# Fitting a nanobody to an ArsR-type helical surface

This site poses a mixed chemical problem. Its helices present leucine, valine, isoleucine and tryptophan side chains right beside acidic ones, so a binder has to cover greasy surface without burying carboxylates that have no partner. The target is an HTH arsR-type domain-containing protein from Actinomycetes, and the sequence used may be just one domain of it.

Target sequence: MADDLFKALADPTRRRILDELVERNGQTLFEICARLTTKHGLGLSRQAISQHLAVLEAAGLVHTRRQGRCKFHDLDTEPLEHIVTRWLRPEAPESTP

Starting nanobody (VHH): EVQLVESGGRLVRTGGSLRLSCAASGFTNGILGMGWFRQAPGKEREVVAAITRKIGTTWHADFVKGRFTISRDNAKNTVYLQMNSLKPEDTAVYYCAALSLRSVLEGVFEFDYWGQGTQVTVSS

Here is the predicted structure of the unmutated complex.
Amino acid sequence: MADDLFKALADPTRRRILDELVERNGQTLFEICARLTTKHGLGLSRQAISQHLAVLEAAGLVHTRRQGRCKFHDLDTEPLEHIVTRWLRPEAPESTP
Amino acid sequence: EVQLVESGGRLVRTGGSLRLSCAASGFTNGILGMGWFRQAPGKEREVVAAITRKIGTTWHADFVKGRFTISRDNAKNTVYLQMNSLKPEDTAVYYCAALSLRSVLEGVFEFDYWGQGTQVTVSS
Repeated sequence: MADDLFKALADPTRRRILDELVERNGQTLFEICARLTTKHGLGLSRQAISQHLAVLEAAGLVHTRRQGRCKFHDLDTEPLEHIVTRWLRPEAPESTP
Repeated sequence: EVQLVESGGRLVRTGGSLRLSCAASGFTNGILGMGWFRQAPGKEREVVAAITRKIGTTWHADFVKGRFTISRDNAKNTVYLQMNSLKPEDTAVYYCAALSLRSVLEGVFEFDYWGQGTQVTVSS
């Protein structure tokens, strides 16, 4: 669980995809690709972005829904809440495993 | 960005009750958790309570446990601090704060959005 999550976050492109979904949630692959190109100058193929989204989905950070012929990608931060709980309590930042 | 606006601070008597509210706006789908901090004159800011956004796991500082309760209303993007059995030492400016996904992605893991604060004064 934690290993998959941190591996999913290790890639800079995947972090930028998550930042994009924070700004505008519920996007198609085309929209994500277009906005990454426009905002960050990323020349990645649609296939490369699609593979990144699959990794994020496998980690639980992105969920998809279909509406008509379109597939929309939604951010889900819930998996991260399990690991950030100790930072919400700064006077006791370390807990026993 | 995210904006946090606190409200509800006022003067109350010792033993009284008060409820603080903090409304979040902007890019709120990236908020992982919210909390309440306080700072009395001449003292360092200290955490009072915190809550995770989706799961709702709560934490309360020992000095307020049993007296203060954090809660949330996700439909309104709002967190509350119910403050009971107030004491003069609870007098402080109370701040709302949020932990964002960006803070986690940058490896900082700190509350990175703050409200302006709301004054709570507890008289004898």

Every complex described here is a computed model, and every binding outcome is a prediction drawn from such models rather than a measurement. Numbering is sequential along each chain and follows no antibody scheme. Each candidate is made from the best design so far, the incumbent, and compared with it.

## 1. F27->Y

F27->Y in CDR1 is predicted to be harmless, with no clear gain. The phenylalanine rests against target E23. Tyrosine keeps that contact, adds a hydrogen bond to E23 and reaches target V22. Meanwhile binder D62 comes close to the like-charged target E91, which might offset any benefit. The starting design remains the incumbent.

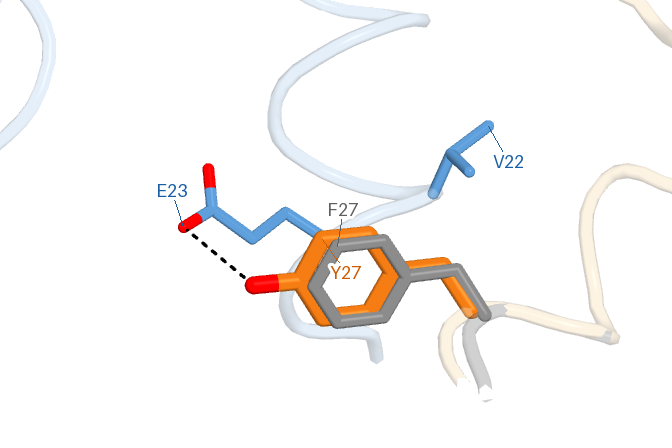
F27->Y beside target V22 and E23, with the old side chain in gray, the new one in orange and target residues in blue. Throughout, dashed lines are the polar contacts of just the one model drawn; some don't hold up in repeat predictions, and the text doesn't count them.

## 2. R53->W

In CDR2, R53->W makes essentially no predicted difference. Both residues hydrogen-bond to target E81 through the backbone, which probably explains why such different side chains are interchangeable. Binder T52 loses touch with target L88 at no evident cost. Arginine stays.

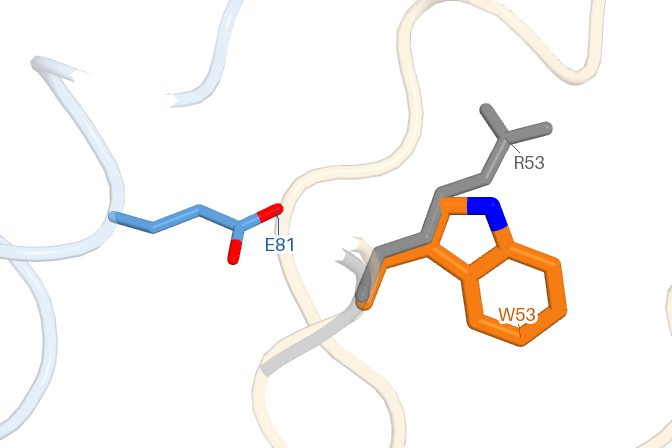
R53->W shown with target E81.

## 3. A50->L

The prediction for A50->L, also in CDR2, is neutral. Alanine sits against target L88, whereas the larger leucine only grazes target V84 and R89. Contacts elsewhere are traded: binder T52 takes over from binder L32 on target V84, for example, and binder V104 meets target I83. The extra bulk seems to rearrange the packing without improving it, so alanine is retained.

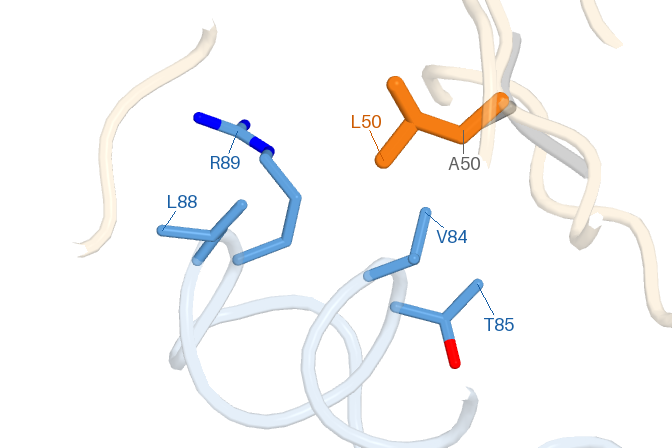
A50->L among target V84, T85, L88 and R89.

## 4. L99->F

L99->F in CDR3 is predicted to be helpful. Leucine already covers target V84 and L88, and phenylalanine holds both while extending to target W87. A broader ring plausibly buries more of this hydrophobic helix face, outweighing the contacts lost between binder T52 and target L88 and between binder F109 and target V84. This candidate becomes the incumbent.

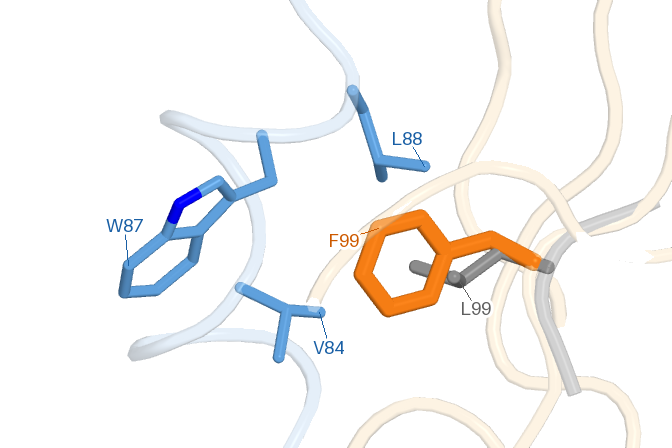
L99->F against target V84, W87 and L88.

## 5. F109->M

The CDR3 replacement F109->M comes out as harmful in the prediction. Phenylalanine lies against target W87, but methionine settles on target L88 and the binder shifts position. Some new contacts form, yet binder F27, L32 and F99 come away from target E23, V84 and L88, respectively. The flexible chain may fail to hold the loop where the rest of the interface needs it. The incumbent stands.

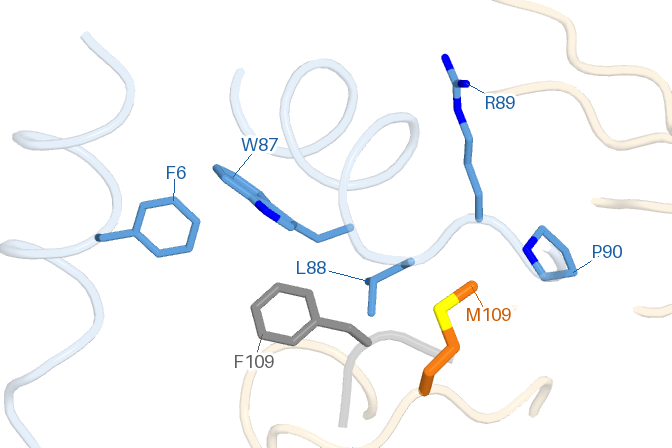
F109->M with target F6, W87, L88, R89 and P90.

## 6. F111->V

Harm is also predicted for F111->V, further along CDR3. The ring contacts target L88, while the short valine merely brushes target W87. Again the binder moves, and binder L32 leaves target V84 for W87. Valine probably lacks the reach to support the original arrangement, and the replacement is dropped.

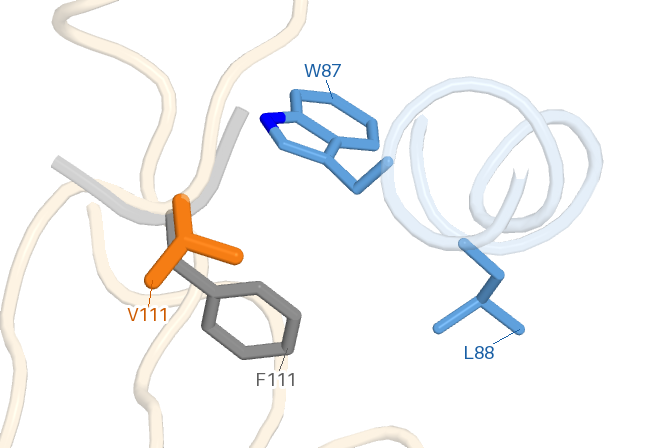
F111->V near target W87 and L88.

## 7. F27->Y + G33->A + D112->N

Together, F27->Y + G33->A + D112->N are predicted to help. In CDR1, Y27 adds a hydrogen bond to target E23, and the methyl of A33 makes real contact with target L88, which glycine hardly reaches. CDR3 position 112 has no consistent target contact before or after, though removing a negative charge could suit an acidic partner. This candidate alone cannot assign the credit, and all three replacements pass into the new incumbent.

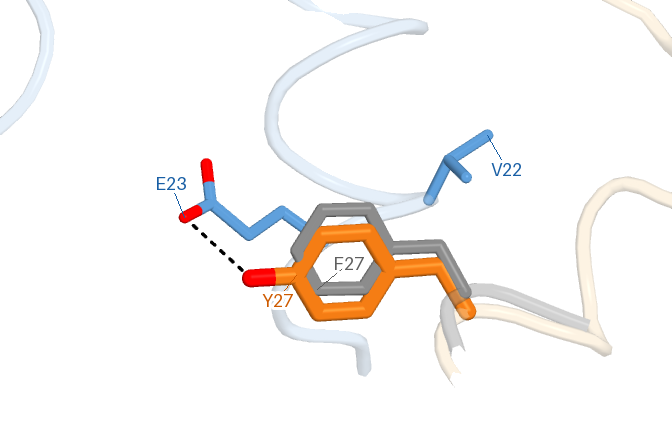
F27->Y next to target V22 and E23.

## 8. A33->L

Enlarging the new CDR1 alanine with A33->L is predicted to be harmful. Leucine gives up the contact with target L88 and only skims target V84. Binder L32 also loses target V84, and binder F99 loses target W87. The likely reading is that this spot has room for a methyl, while a larger group displaces its neighbors. A33 is kept.

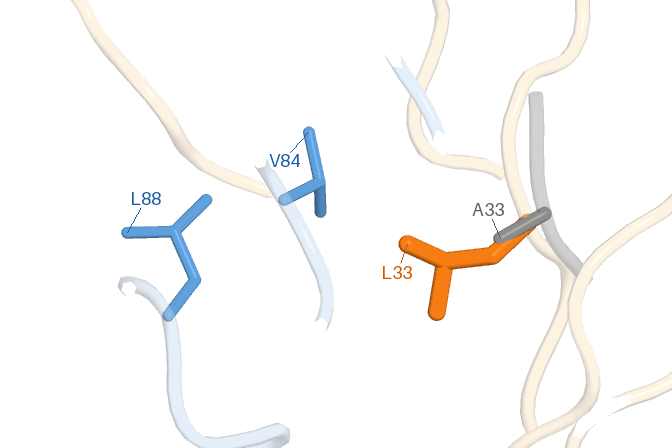
A33->L alongside target V84 and L88.

## 9. Y27->F

The CDR1 reversion Y27->F is harmless by prediction, leaving things about level. The hydrogen bond to target E23 disappears, but the ring still leans on that residue. This agrees with candidate 1 and suggests that the gain in candidate 7 owes more to A33, N112 or both than to the hydroxyl. The incumbent keeps Y27.

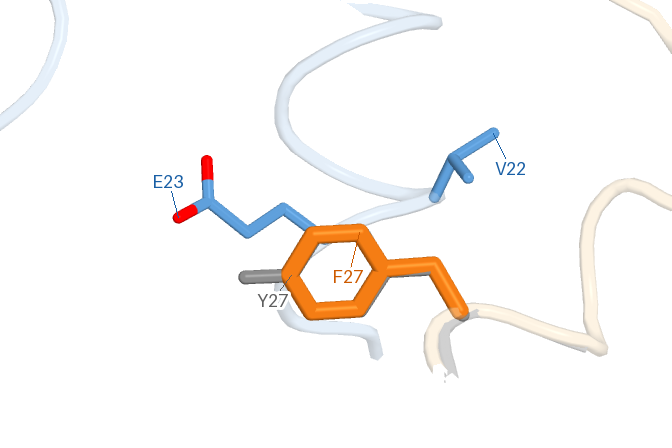
Y27->F with target V22 and E23.

## 10. F109->V

Back in CDR3, F109->V has a harmful predicted effect. In this incumbent the phenylalanine touches target F6 and W87, and valine retains only W87. Binder A33 also separates from target L88, as does binder L105 from target L18. As with methionine, being hydrophobic is apparently not enough at this position. Valine is not carried forward.

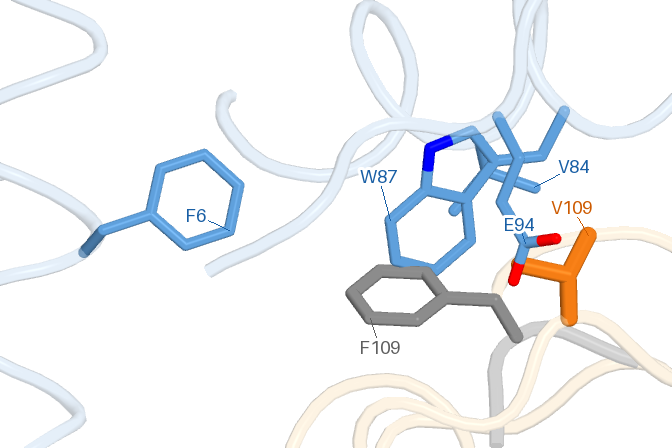
F109->V amid target F6, V84, W87 and E94.

## 11. T52->K + K54->H + I55->N

Reworking CDR2 with T52->K + K54->H + I55->N is predicted to do harm. In the incumbent, this loop surrounds target E81 with hydrogen bonds, and binder K54 forms a salt bridge to target D76.

Afterward, binder K52 hydrogen-bonds to target T85 instead of E81. Binder H54 gains a bond to E81 but lacks the salt bridge, and N55 loses the packing that isoleucine provides against target E78, E81 and H82. The backbone bond from binder R53 goes too. Any of these losses could matter, and the whole set is discarded.

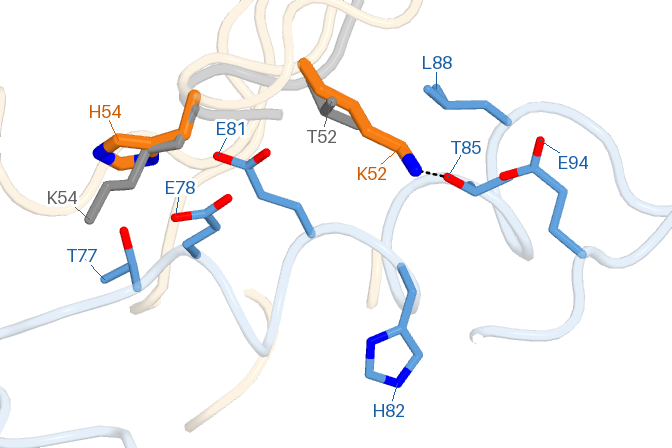
T52->K + K54->H with target T77, E78, E81, H82, T85, L88 and E94.

## 12. F109->P

F109->P in CDR3 earns a helpful prediction. Where phenylalanine lies against target F6 and W87, proline nestles against target I83 and makes a backbone hydrogen bond to W87. The surroundings adjust: binder framework residue F37 meets target W87, binder A33 moves from target L88 to V84, and binder W59 moves from target R89 to L88.

Proline restricts the backbone and may favor a loop shape that offers this hydrogen bond. That would explain why it succeeds where methionine and valine, which also remove the aromatic ring, do not. This candidate takes over as the incumbent.

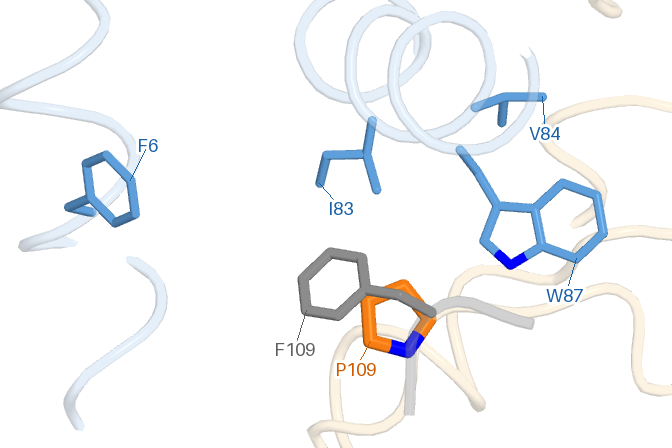
F109->P beside target F6, I83, V84 and W87.

## 13. G30->A

Adding a methyl to CDR1 through G30->A is predicted to be harmful. Alanine presses on target V22, which glycine scarcely touches. However, binder Y27 loses its hydrogen bond to target E23, and binder F99 and P109 both lose target I83. A closer fit at this edge may disturb the seating of CDR3, so glycine stays.

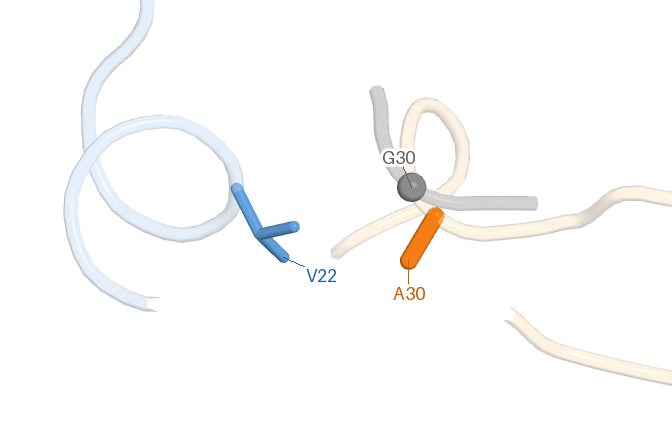
G30->A shown with target V22.

## 14. L32->K + W59->M + V104->Y

The combination L32->K + W59->M + V104->Y, one replacement in each CDR, is predicted to be very harmful. In the incumbent, binder L32 covers target T77, L80 and V84, binder W59 meets target L88, and binder V104 meets target I83. The candidate cannot be placed reliably on the target, so there are no new contacts to interpret. A lysine on largely nonpolar surface is a reasonable suspect, but its effect cannot be separated from the others. None is adopted.

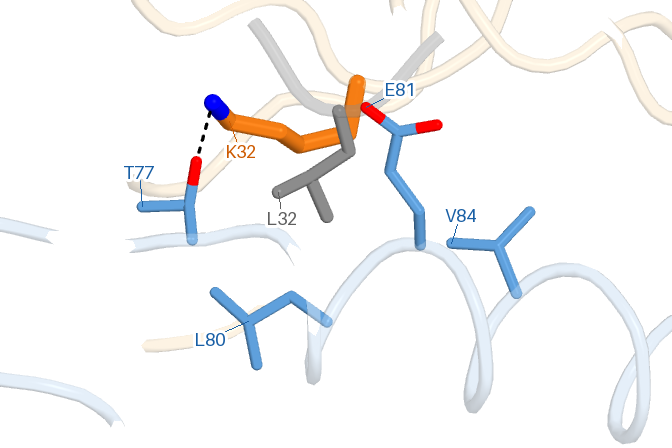
L32->K with target T77, L80, E81 and V84.

## 15. N29->M

Severe harm is the prediction for N29->M in CDR1. Both side chains make only glancing contact around target V22, N25, L75 and T77, so the local contacts do not explain the size of the effect. Farther away, binder A33, F37 and F99 lose target V84, W87 and I83, respectively. Asparagine may support the loop's shape, and it remains in place.

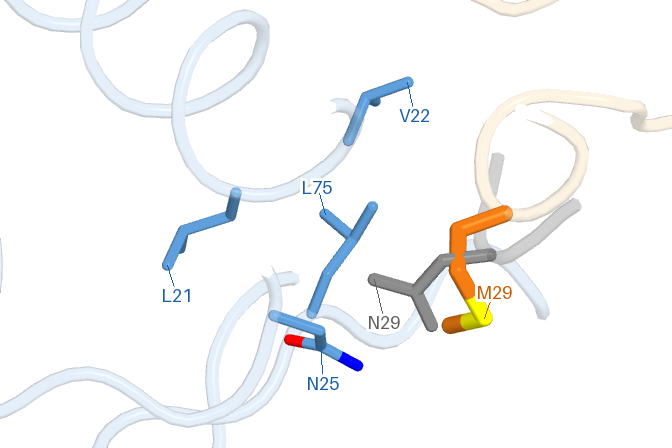
N29->M near target L21, V22, N25 and L75.

## 16. G30->D

At the neighboring CDR1 position, G30->D is expected to be harmful. Like alanine, aspartate makes firmer contact with target V22 than glycine does, while binder F99 loses target I83. Binder K54 also stops packing against target E81. The negative charge may be unwelcome, but since neutral alanine also fares poorly, a need for glycine's small size or backbone freedom is the simpler inference. The incumbent is unchanged.

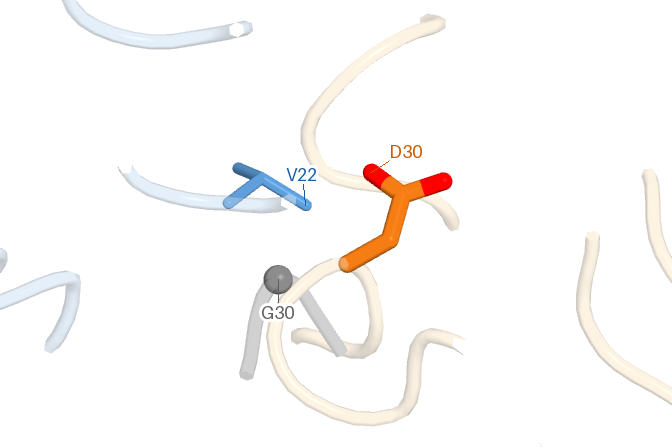
G30->D next to target V22.

## 17. T52->Y

T52->Y in CDR2 is predicted to be strongly harmful. Threonine hydrogen-bonds to target E81, whereas tyrosine spreads over target E81, T85 and L88 without making that bond. Binder R53 loses its backbone bond to E81, as it does in candidate 11, and binder A33 and F37 part from target V84 and W87. A long side chain here probably pushes the loop off the carboxylate. Threonine is retained.

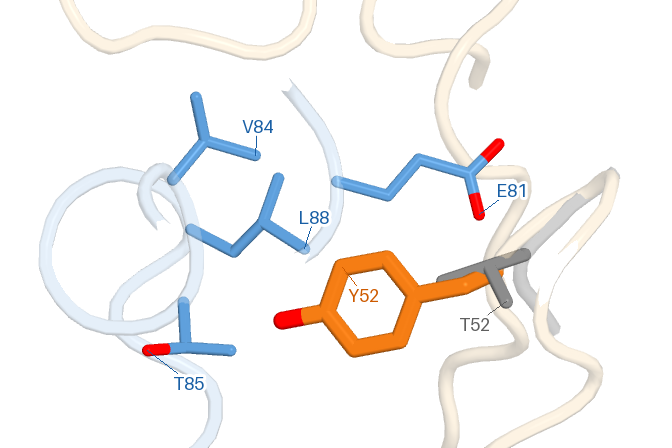
T52->Y among target E81, V84, T85 and L88.

## The resulting design

The best design overall is candidate 12, which carries F27->Y + G33->A + L99->F + F109->P + D112->N relative to the start. It is predicted to bind far better than the starting nanobody, and its interface is modeled with confidence.

Final sequence: EVQLVESGGRLVRTGGSLRLSCAASGYTNGILAMGWFRQAPGKEREVVAAITRKIGTTWHADFVKGRFTISRDNAKNTVYLQMNSLKPEDTAVYYCAAFSLRSVLEGVPEFNYWGQGTQVTVSS

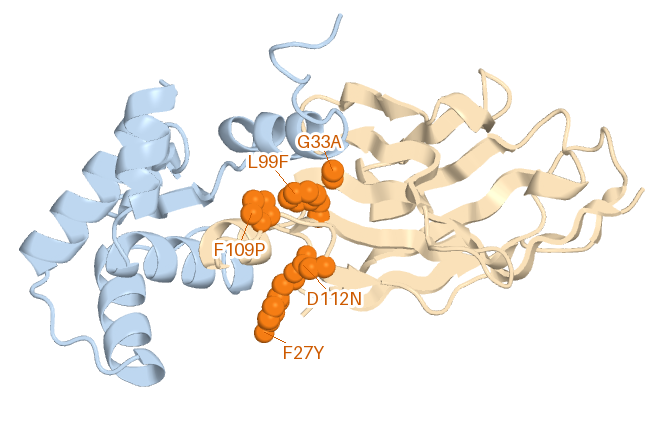
The whole final complex, with the target in pale blue, the binder in pale orange and side chains that differ from the start as orange spheres.

## What this target wants from a binder

The predictions favor closely fitted nonpolar coverage of target L80, I83, V84, W87 and L88. On the binder, that means leucine at 32, a small alanine at 33, aromatic rings at 99 and 111, and proline at 109 with its backbone bond to target W87. Binder F37, W59 and V104 complete this patch, though none is tested alone.

For the acidic surface, the favored design keeps the original CDR2. A short hydrogen-bonding threonine at binder 52 and the backbone of binder 53 to 55 engage target E81, while binder K54 pairs with target D76. In CDR3, R102 forms a modeled salt bridge to target D19. Binder position 27 accepts either phenylalanine or tyrosine, and 53 tolerates tryptophan.

The predictions argue against bulk at binder 33 or 52, methionine or valine at 109, valine at 111, and the replacements tried at N29 and G30, even though those two residues hardly touch the target. Across these models, a new local contact tends to be a poor trade when it disturbs the hydrogen bonds around target E81 or the packing along the same helix.